# A nanobody interface with the methyltransferase RsmD

The starting design is a 122-residue nanobody that sits across a helix and a neighbouring strand of bacterial RsmD, the 16S rRNA (guanine(966)-N(2))-methyltransferase. All structures and binding effects described here are computed, and none has been measured.

Target sequence: MGTIQIVSGELRGRSVQTPGEETTRPLLSRLRKTLADILRPRLPGAAVLDLFGGSGAIAFELLSNGASSAEIIELHPLAAALVHSNAERLGLQARVHVHCGDALRMIARLAENGRRFDIIVVAPPYGQSLQQQALTALAPAGLLNANGIIIVQRDKREPPAEPAPPLQLVRTRRYGRTVFEFFSACALASPE

Starting nanobody sequence: QVQLQESGGGLVQAGGSLRLSCAASGTISSTDMMGWYRQAPGKERELVAGIISERSTLYADSVKGRFTISRDNAKNTVYLQMNSLKPEDTAVYYCAVDKYDPEDGIYTKSYWGQGTQVTVSS

This is the structural model for those sequences.
């Protein structure tokens, strides 16, 4: 286990413990801050879904910057327990729910339960086509609130994720090897 | 409800060893994580080692190769064997249990011991 810090918002400087295993690579702290800055207009009161939680660092950064709640999905039991430990140590346990399970199956369950989110984060391990699988599952799931947004993180060497209707790519941001792709259900060409 | 009691702390010279024990009074399942945390003066509390099973353990990088966590489910007890102790290991050590609800698939609550002091002198 290593340690990273929350780098912005009301929890700035607080520590997040990360798995020291090859299964995940944490997003660089400056890129988590950059993502929070891009999302800032959406963060006050936002409900967040983090499909590939890792240490929870992305979700914790967004909560630190005004998000109201997060559902965090982590497949590995020990990593999920660590995310829960981080949330409790940060005083976020009432606002964070940590699910241990498969992200694709959890999309279906959240949809069946009528859950909706303002921000959905898709930051899986690289090289497993999980970005595309998540987008394909999210398209029919109805998990986005009306102005909600999906953020896909990928390595620059991975293919861009192809959205299915009603999802559309609305923005791409590149930071070295990291690419963020942003999708919404609101069509940019809708005025036509 | 879970109640936790730590024992085995104390004063030890650098290079020495201690074994911490934590007995739980209550229901602990094989899906729950038991762990040892520490808090040094002026620092945040950190997870030092966590265990779900013999094959499912976590260690902070600062203690890998020196500390070993183990769990005896029959006794509802978790242990921390601390070898090659350093002054930097000086802290209050807390036992904790993170409960997992397999039906809902979520973590529900953490329980904490009162802590035991470990002091490593140079």

Numbering is sequential along each chain and follows no antibody scheme. The nanobody's Met33 in CDR1 and Ile52, Ser56 and Leu58 in CDR2 gather around target Leu78, near the start of the helix. CDR3 runs along the target strand from Val98 to Cys100 and lays Tyr107 against the helix, while framework Glu44 pairs with target Arg14 and Arg89.

Each candidate is compared with the parent sequence, the best design up to that point. Substitutions always refer to the nanobody.

## The loops facing the target helix and strand

The Ser56Trp/Thr57Tyr/Ser110Asn candidate is predicted to bind much more weakly than the parent sequence. In CDR2, Trp56 still meets target Leu78 and Tyr57 only grazes it, so the large rings find no new partner. In CDR3, Asn110 keeps the hydrogen bond to target Glu88 and lies closer against it. The contacts do not explain the loss.

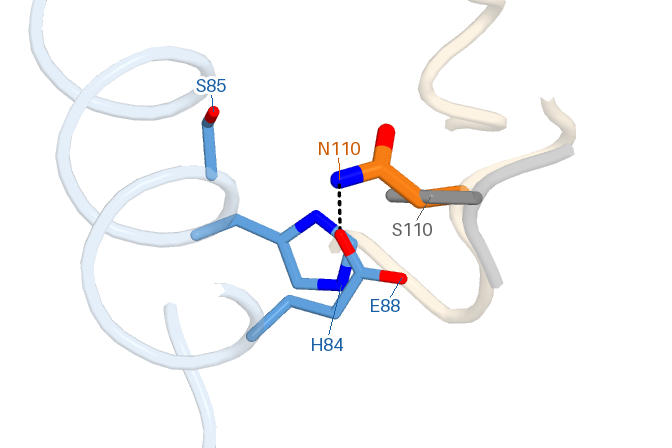
Ser110Asn beside target His84, Ser85 and Glu88, with the old side chain in gray, the new one in orange and target residues in blue. Only one of the repeated predictions is pictured each time, with dashes for its possible hydrogen bonds; only those that persist from model to model count as bonds in the text.

If we introduce Ile52Asp/Ser53Asp/Tyr107Phe, we expect looser binding. Asp52 stays beside target Leu78 but loses Pro77, and Asp53, like the serine, makes no lasting contact. Phe107 remains against the helix, without the hydroxyl that bonded to the target's Pro77 backbone. A carboxylate on a nonpolar surface is a plausible cost, though the substitutions cannot be separated.

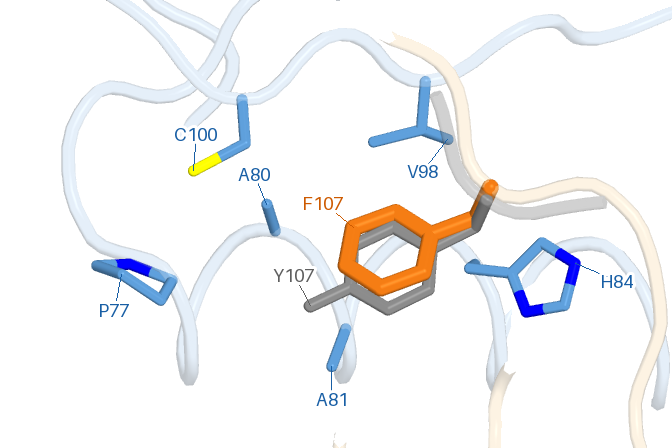
Tyr107Phe with target Pro77, Ala80, Ala81, His84, Val98 and Cys100.

For Ser56Met/Tyr100Trp/Tyr107Trp, the computed verdict is strongly unfavorable. Met56 extends to target Pro77 as well as Leu78, but Trp100 largely loses the tyrosine's contact with target Cys100. Trp107 covers much the same helical surface as before and gives up the hydrogen bond to target Pro77. The added bulk may be hard to accommodate, although no single position can be blamed.

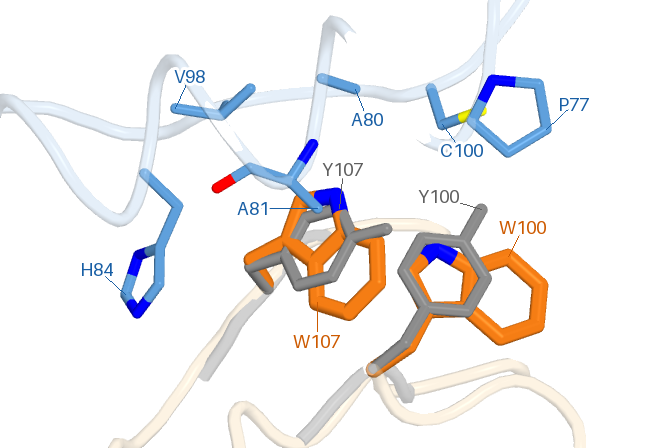
Tyr107Trp and Tyr100Trp with target Pro77, Ala80, Ala81, His84, Val98 and Cys100.

Met33Leu/Thr57His/Ile106Leu is predicted to leave the nanobody less able to bind. Leu106 preserves the contacts with target Val98 and His99, and His57 is as peripheral as the threonine. The visible change is at position 33, where leucine retains target Ala81 but loses Leu78. Methionine's longer reach may matter in this setting.

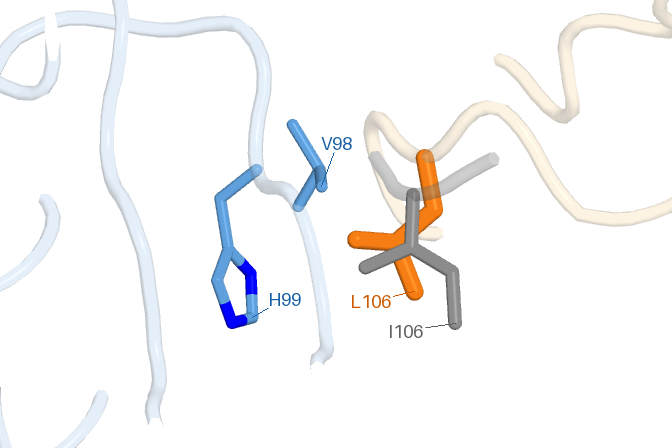
Ile106Leu against target Val98 and His99.

The Ser56Leu/Leu58Phe/Gly105Val candidate is expected to show much weaker binding than the parent sequence. Leu56 gains target Pro77, while Phe58 keeps target Met1 and Leu78 but loses Leu82. Val105 reaches target Met106 and trades the glycine's backbone bond with target Cys100 for one to His99. The hydrogen bond from nanobody Tyr107 to target Pro77 also disappears. The new nonpolar contacts apparently do not compensate for these rearrangements.

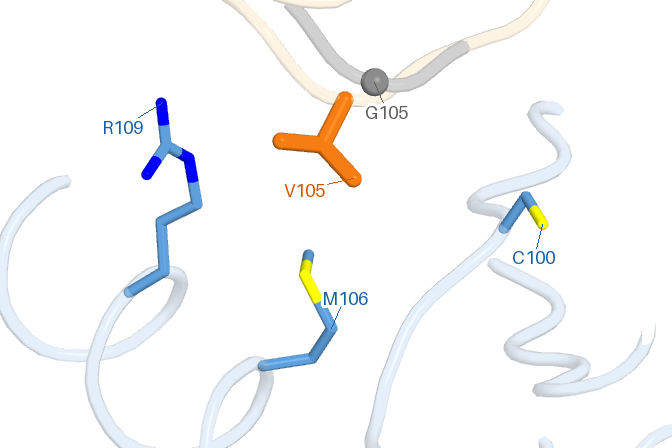
Gly105Val near target Cys100, Met106 and Arg109.

With Tyr100Leu alone, the prediction is steady binding. Leucine hardly reaches target Cys100, against which the tyrosine rested. Elsewhere, nanobody Asp104 gains a backbone hydrogen bond to target Arg109, and nanobody Glu44 loses a bond to target Ser15. The ring at position 100 therefore seems dispensable.

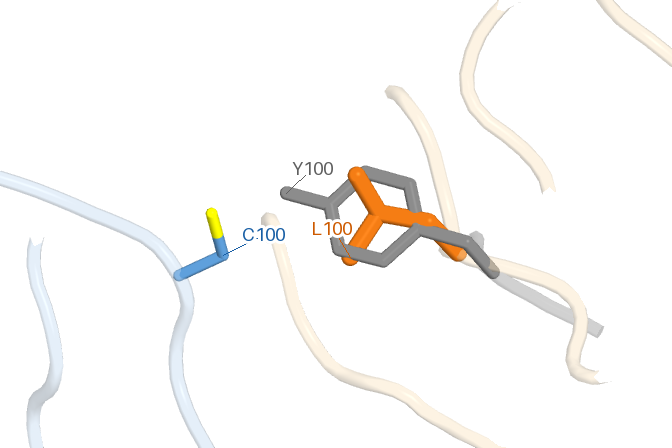
Tyr100Leu beside target Cys100.

For Ile52Arg, the predicted verdict is strongly unfavorable. Arginine touches target Pro77 and Leu78, as isoleucine does, but gains no partner for its charge. Nanobody Glu44 again loses a bond to target Ser15, which was tolerated with Tyr100Leu. The likelier cause is a long, charged side chain on a hydrophobic patch, where it must shed water for little return.

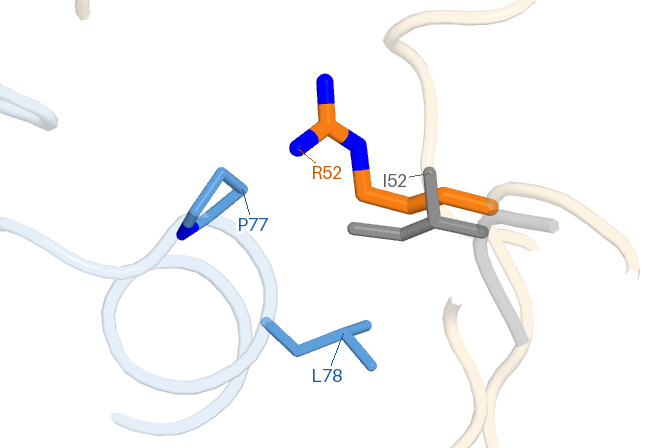
Ile52Arg against target Pro77 and Leu78.

Asp98Asn is expected to leave the nanobody about as able to bind as before. This CDR3 aspartate hydrogen-bonds to target His84 but lies close to the like charge of target Glu88. Asparagine removes both interactions and only brushes the helix, so the lost bond and the relieved repulsion may roughly cancel.

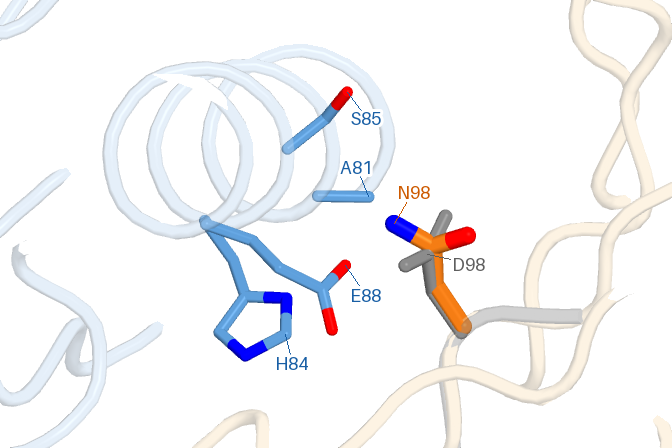
Asp98Asn near target Ala81, His84, Ser85 and Glu88.

## The helical face from Pro77 to Glu88

The Ser56Gly/Tyr107Glu/Ser110Arg candidate is predicted to bind far more weakly than the parent sequence. No reliable bound arrangement emerges, so its contacts are unknown. The substitutions remove the small side chain beside target Leu78 and the serine bonded to target Glu88. They also replace the ring over target Ala80, Ala81 and His84 with a carboxylate, plausibly a poor match for that largely nonpolar surface.

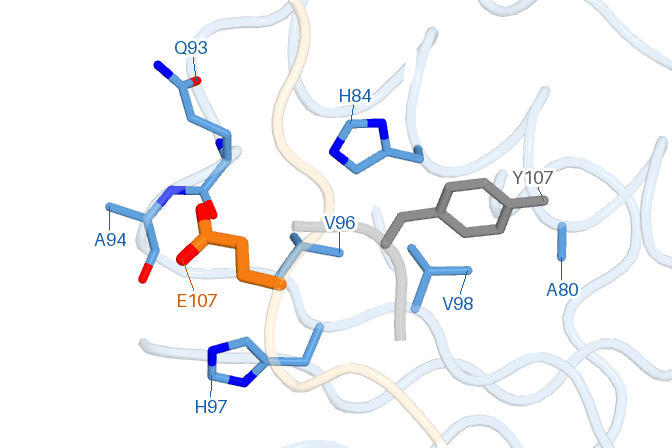
Tyr107Glu laid onto the parent's pose, near target Ala80, His84, His97 and Val98.

If we introduce Leu58Val, we expect much looser binding. In the parent sequence, Leu58 bridges target Met1, Leu78 and Leu82, whereas the valine candidate cannot be placed with confidence. Valine is also hydrophobic, but shorter and branched nearer the backbone. Since this is the only substitution, the result suggests that the site depends on leucine's reach and shape.

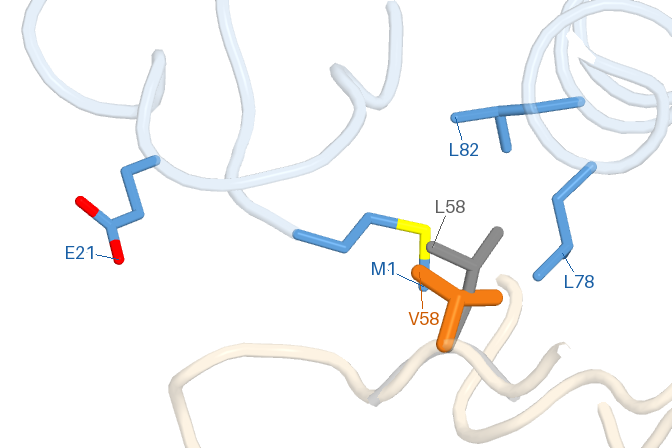
Leu58Val with target Met1, Glu21, Leu78 and Leu82.

For Leu58Trp/Lys109Ser/Ser110Lys, the computed verdict is strongly unfavorable. The docking is again too uncertain to describe. Nanobody Lys109 only skims target His84 in the parent sequence, whereas Ser110 bonds to target Glu88 and Leu58 occupies the hydrophobic site. Tryptophan may be too large for that site, but the CDR3 substitutions could also contribute.

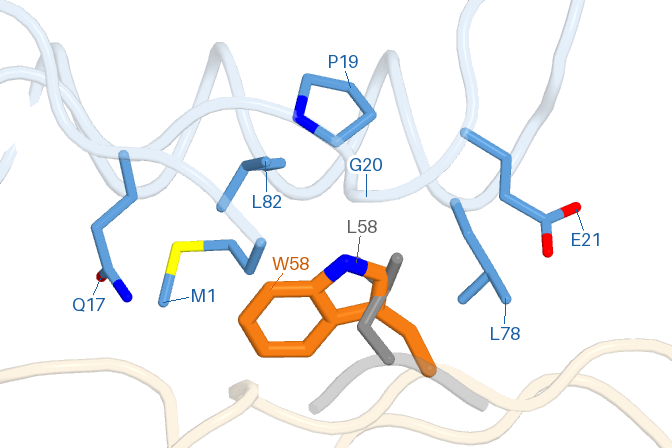
Leu58Trp with target Met1, Gln17, Pro19, Leu78 and Leu82.

Ile52Phe is predicted to leave the nanobody less able to bind, though the penalty is smaller than with arginine. The ring keeps target Pro77 and Leu78 and adds Ala81, so lost contact is not the explanation. A compact aliphatic side chain probably fits this patch better than a flat ring.

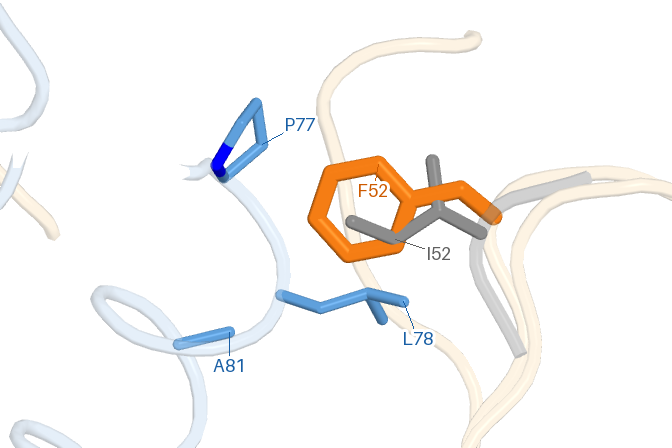
Ile52Phe against target Pro77, Leu78 and Ala81.

The Met33Arg/Ser56Phe/Tyr107Val candidate is expected to bind much more weakly than the parent sequence. It yields no trustworthy model of the complex. Arg33 introduces charge where methionine met target Leu78 and Ala81, Phe56 adds bulk beside Leu78, and Val107 offers much less surface to the helix than tyrosine. Any of these could disturb the fit.

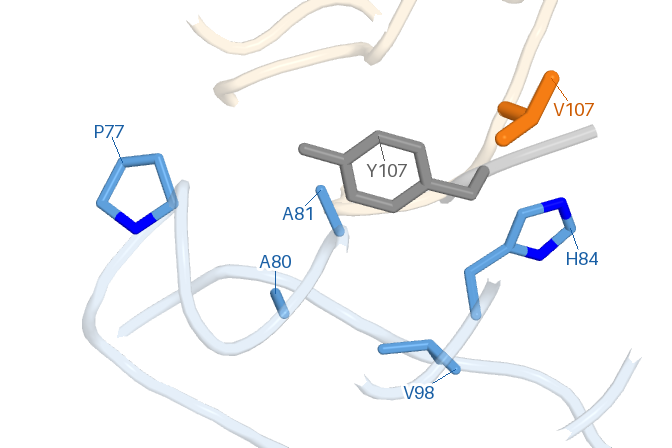
Tyr107Val with target Pro77, Ala80, Ala81, His84 and Val98.

With Tyr59Trp/Tyr107Arg/Ser110Asn, the prediction is looser binding. Trp59 retains the backbone bond to target Met1, which needs no particular side chain, and Asn110 still bonds to target Glu88. Arg107 lies along the helix and keeps the backbone bond to target Val98, but loses the hydrogen bond to target Pro77. Its aliphatic stem may be an incomplete replacement for a ring, though this candidate does not isolate the effect.

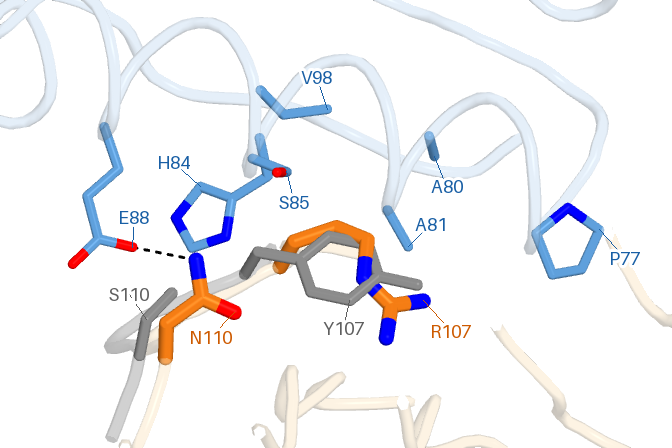
Tyr107Arg and Ser110Asn with target Pro77, Ala80, Ala81, His84, Ser85, Glu88 and Val98.

## CDR3 between the target strand and its flanking helices

For Gly105Glu, the predicted verdict is favorable. Glycine contributed only a backbone hydrogen bond to target Cys100. Glutamate preserves it, forms salt bridges with target Arg105 and Arg109, and rests against target Met106. The gain probably comes from matching this basic patch with a long acidic side chain, and it survives the loss of the bond from nanobody Tyr107 to target Pro77. This candidate becomes the parent sequence.

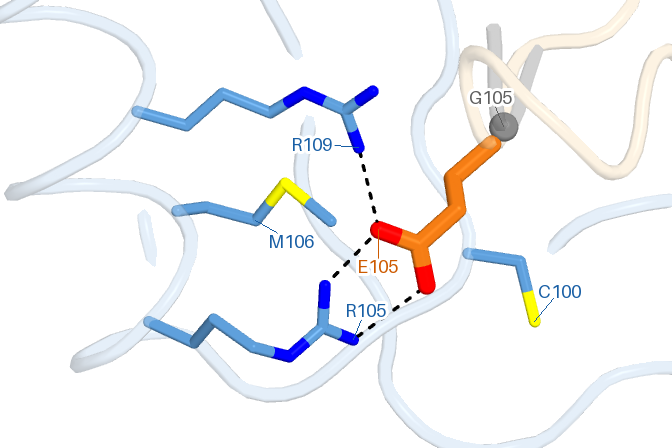
Gly105Glu with target Cys100, Arg105, Met106 and Arg109.

Asp98Asn, now on the Glu105 background, is expected to leave the nanobody just as able to bind. Asparagine stays against target His84 but drops the hydrogen bond, while the backbone bond of nanobody Glu105 shifts from target Cys100 to His99. In both backgrounds, then, the charge at position 98 appears to matter little. The parent sequence keeps its aspartate.

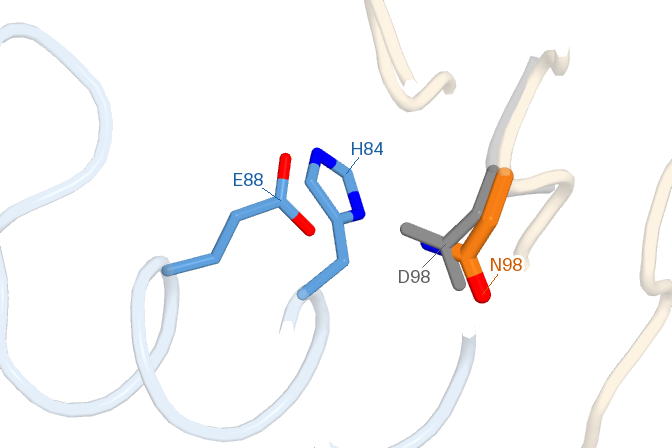
Asp98Asn beside target His84 and Glu88.

The Leu58Arg/Tyr59Lys/Glu105Arg candidate is predicted to bind far more weakly than the parent sequence. Its position on the target is unresolved. In the parent's arrangement, the new arginine at 105 would face target Arg105 and Arg109, turning attraction into repulsion, and Arg58 would carry charge into the site formed by target Met1, Leu78 and Leu82. Both are plausible liabilities, and neither can be separated from the lysine at 59.

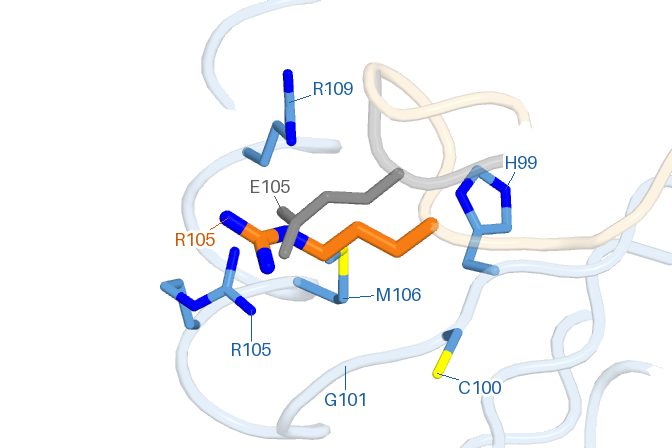
Glu105Arg laid onto the parent's pose, near target His99, Cys100, Arg105, Met106 and Arg109.

If we introduce Ile106Ser/Tyr107Phe/Ser110Ile, we expect tighter binding. Ser106 gives up the isoleucine's contact with target His99 and only skirts the strand. Phe107 leaves target Val98, backbone bond included, and lies over target Pro77, Ala80, Ala81 and His84, with a backbone hydrogen bond to His84. Ile110 exchanges the serine's hydrogen bond to target Glu88 for broader contact with His84, Ser85 and Glu88. Nanobody Asp104 also gains a bond to target His97.

CDR3 thus appears to lean more on the helix. The credit belongs to the combination, particularly as Tyr107Phe also occurred in a candidate predicted to bind less well. All three substitutions are carried forward.

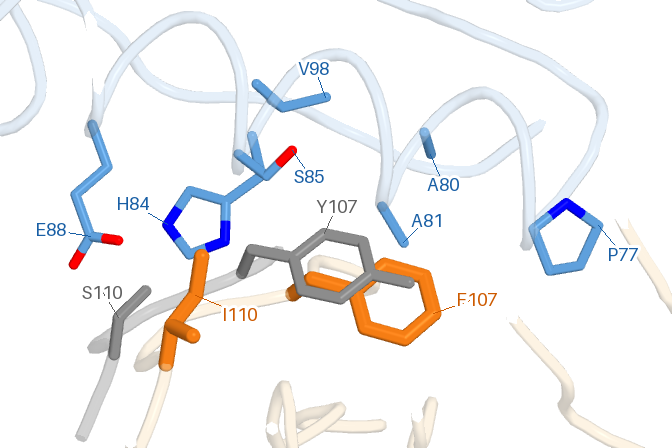
Tyr107Phe and Ser110Ile with target Pro77, Ala80, Ala81, His84, Ser85, Glu88 and Val98.

## The interface as a whole

The best design overall carries Gly105Glu/Ile106Ser/Tyr107Phe/Ser110Ile. Its interface is modelled with confidence, and it is predicted to bind far better than the starting design.

Final nanobody sequence: QVQLQESGGGLVQAGGSLRLSCAASGTISSTDMMGWYRQAPGKERELVAGIISERSTLYADSVKGRFTISRDNAKNTVYLQMNSLKPEDTAVYYCAVDKYDPEDESFTKIYWGQGTQVTVSS

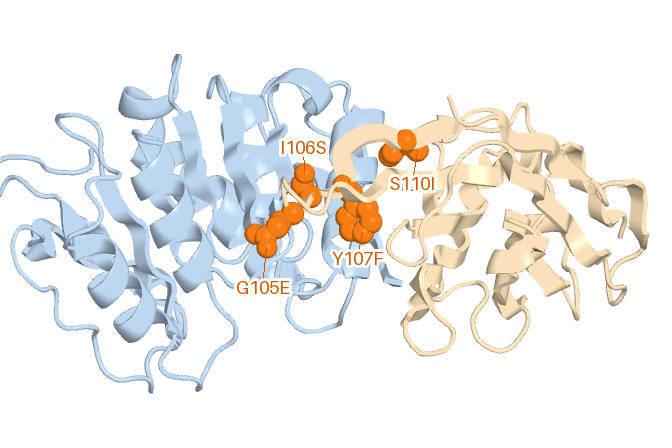
The final complex, with the target in pale blue, the nanobody in pale orange and the side chains that differ from the start as orange spheres.

The predictions favor closely fitting aliphatic side chains on the patch around target Leu78. Nanobody Leu58 appears especially sensitive: valine alone is strongly unfavorable, as is every combination that replaces the leucine. Isoleucine at 52 is preferred to phenylalanine and, more strongly, to arginine. Met33 and Ser56 are best retained, although they were changed only in combinations.

In CDR3, the clearest predicted preference is for glutamate at 105, facing target Arg105 and Arg109. The favored combination adds phenylalanine at 107 and isoleucine at 110 along the target helix, with a small serine at 106. Position 98 tolerates asparagine and position 100 tolerates leucine. The framework contacts of Glu44 with target Arg14 and Arg89, and of Asp61 with the target's Met1 backbone, persist in the final design but were never varied.

The predictions argue against charge or extra bulk on the hydrophobic patch, against shortening Leu58 and, less directly, against positive charge opposite the target's Arg105 and Arg109. They favor a binder that fits the start of the helix snugly, covers its face with nonpolar side chains and offers a carboxylate to the neighbouring basic patch.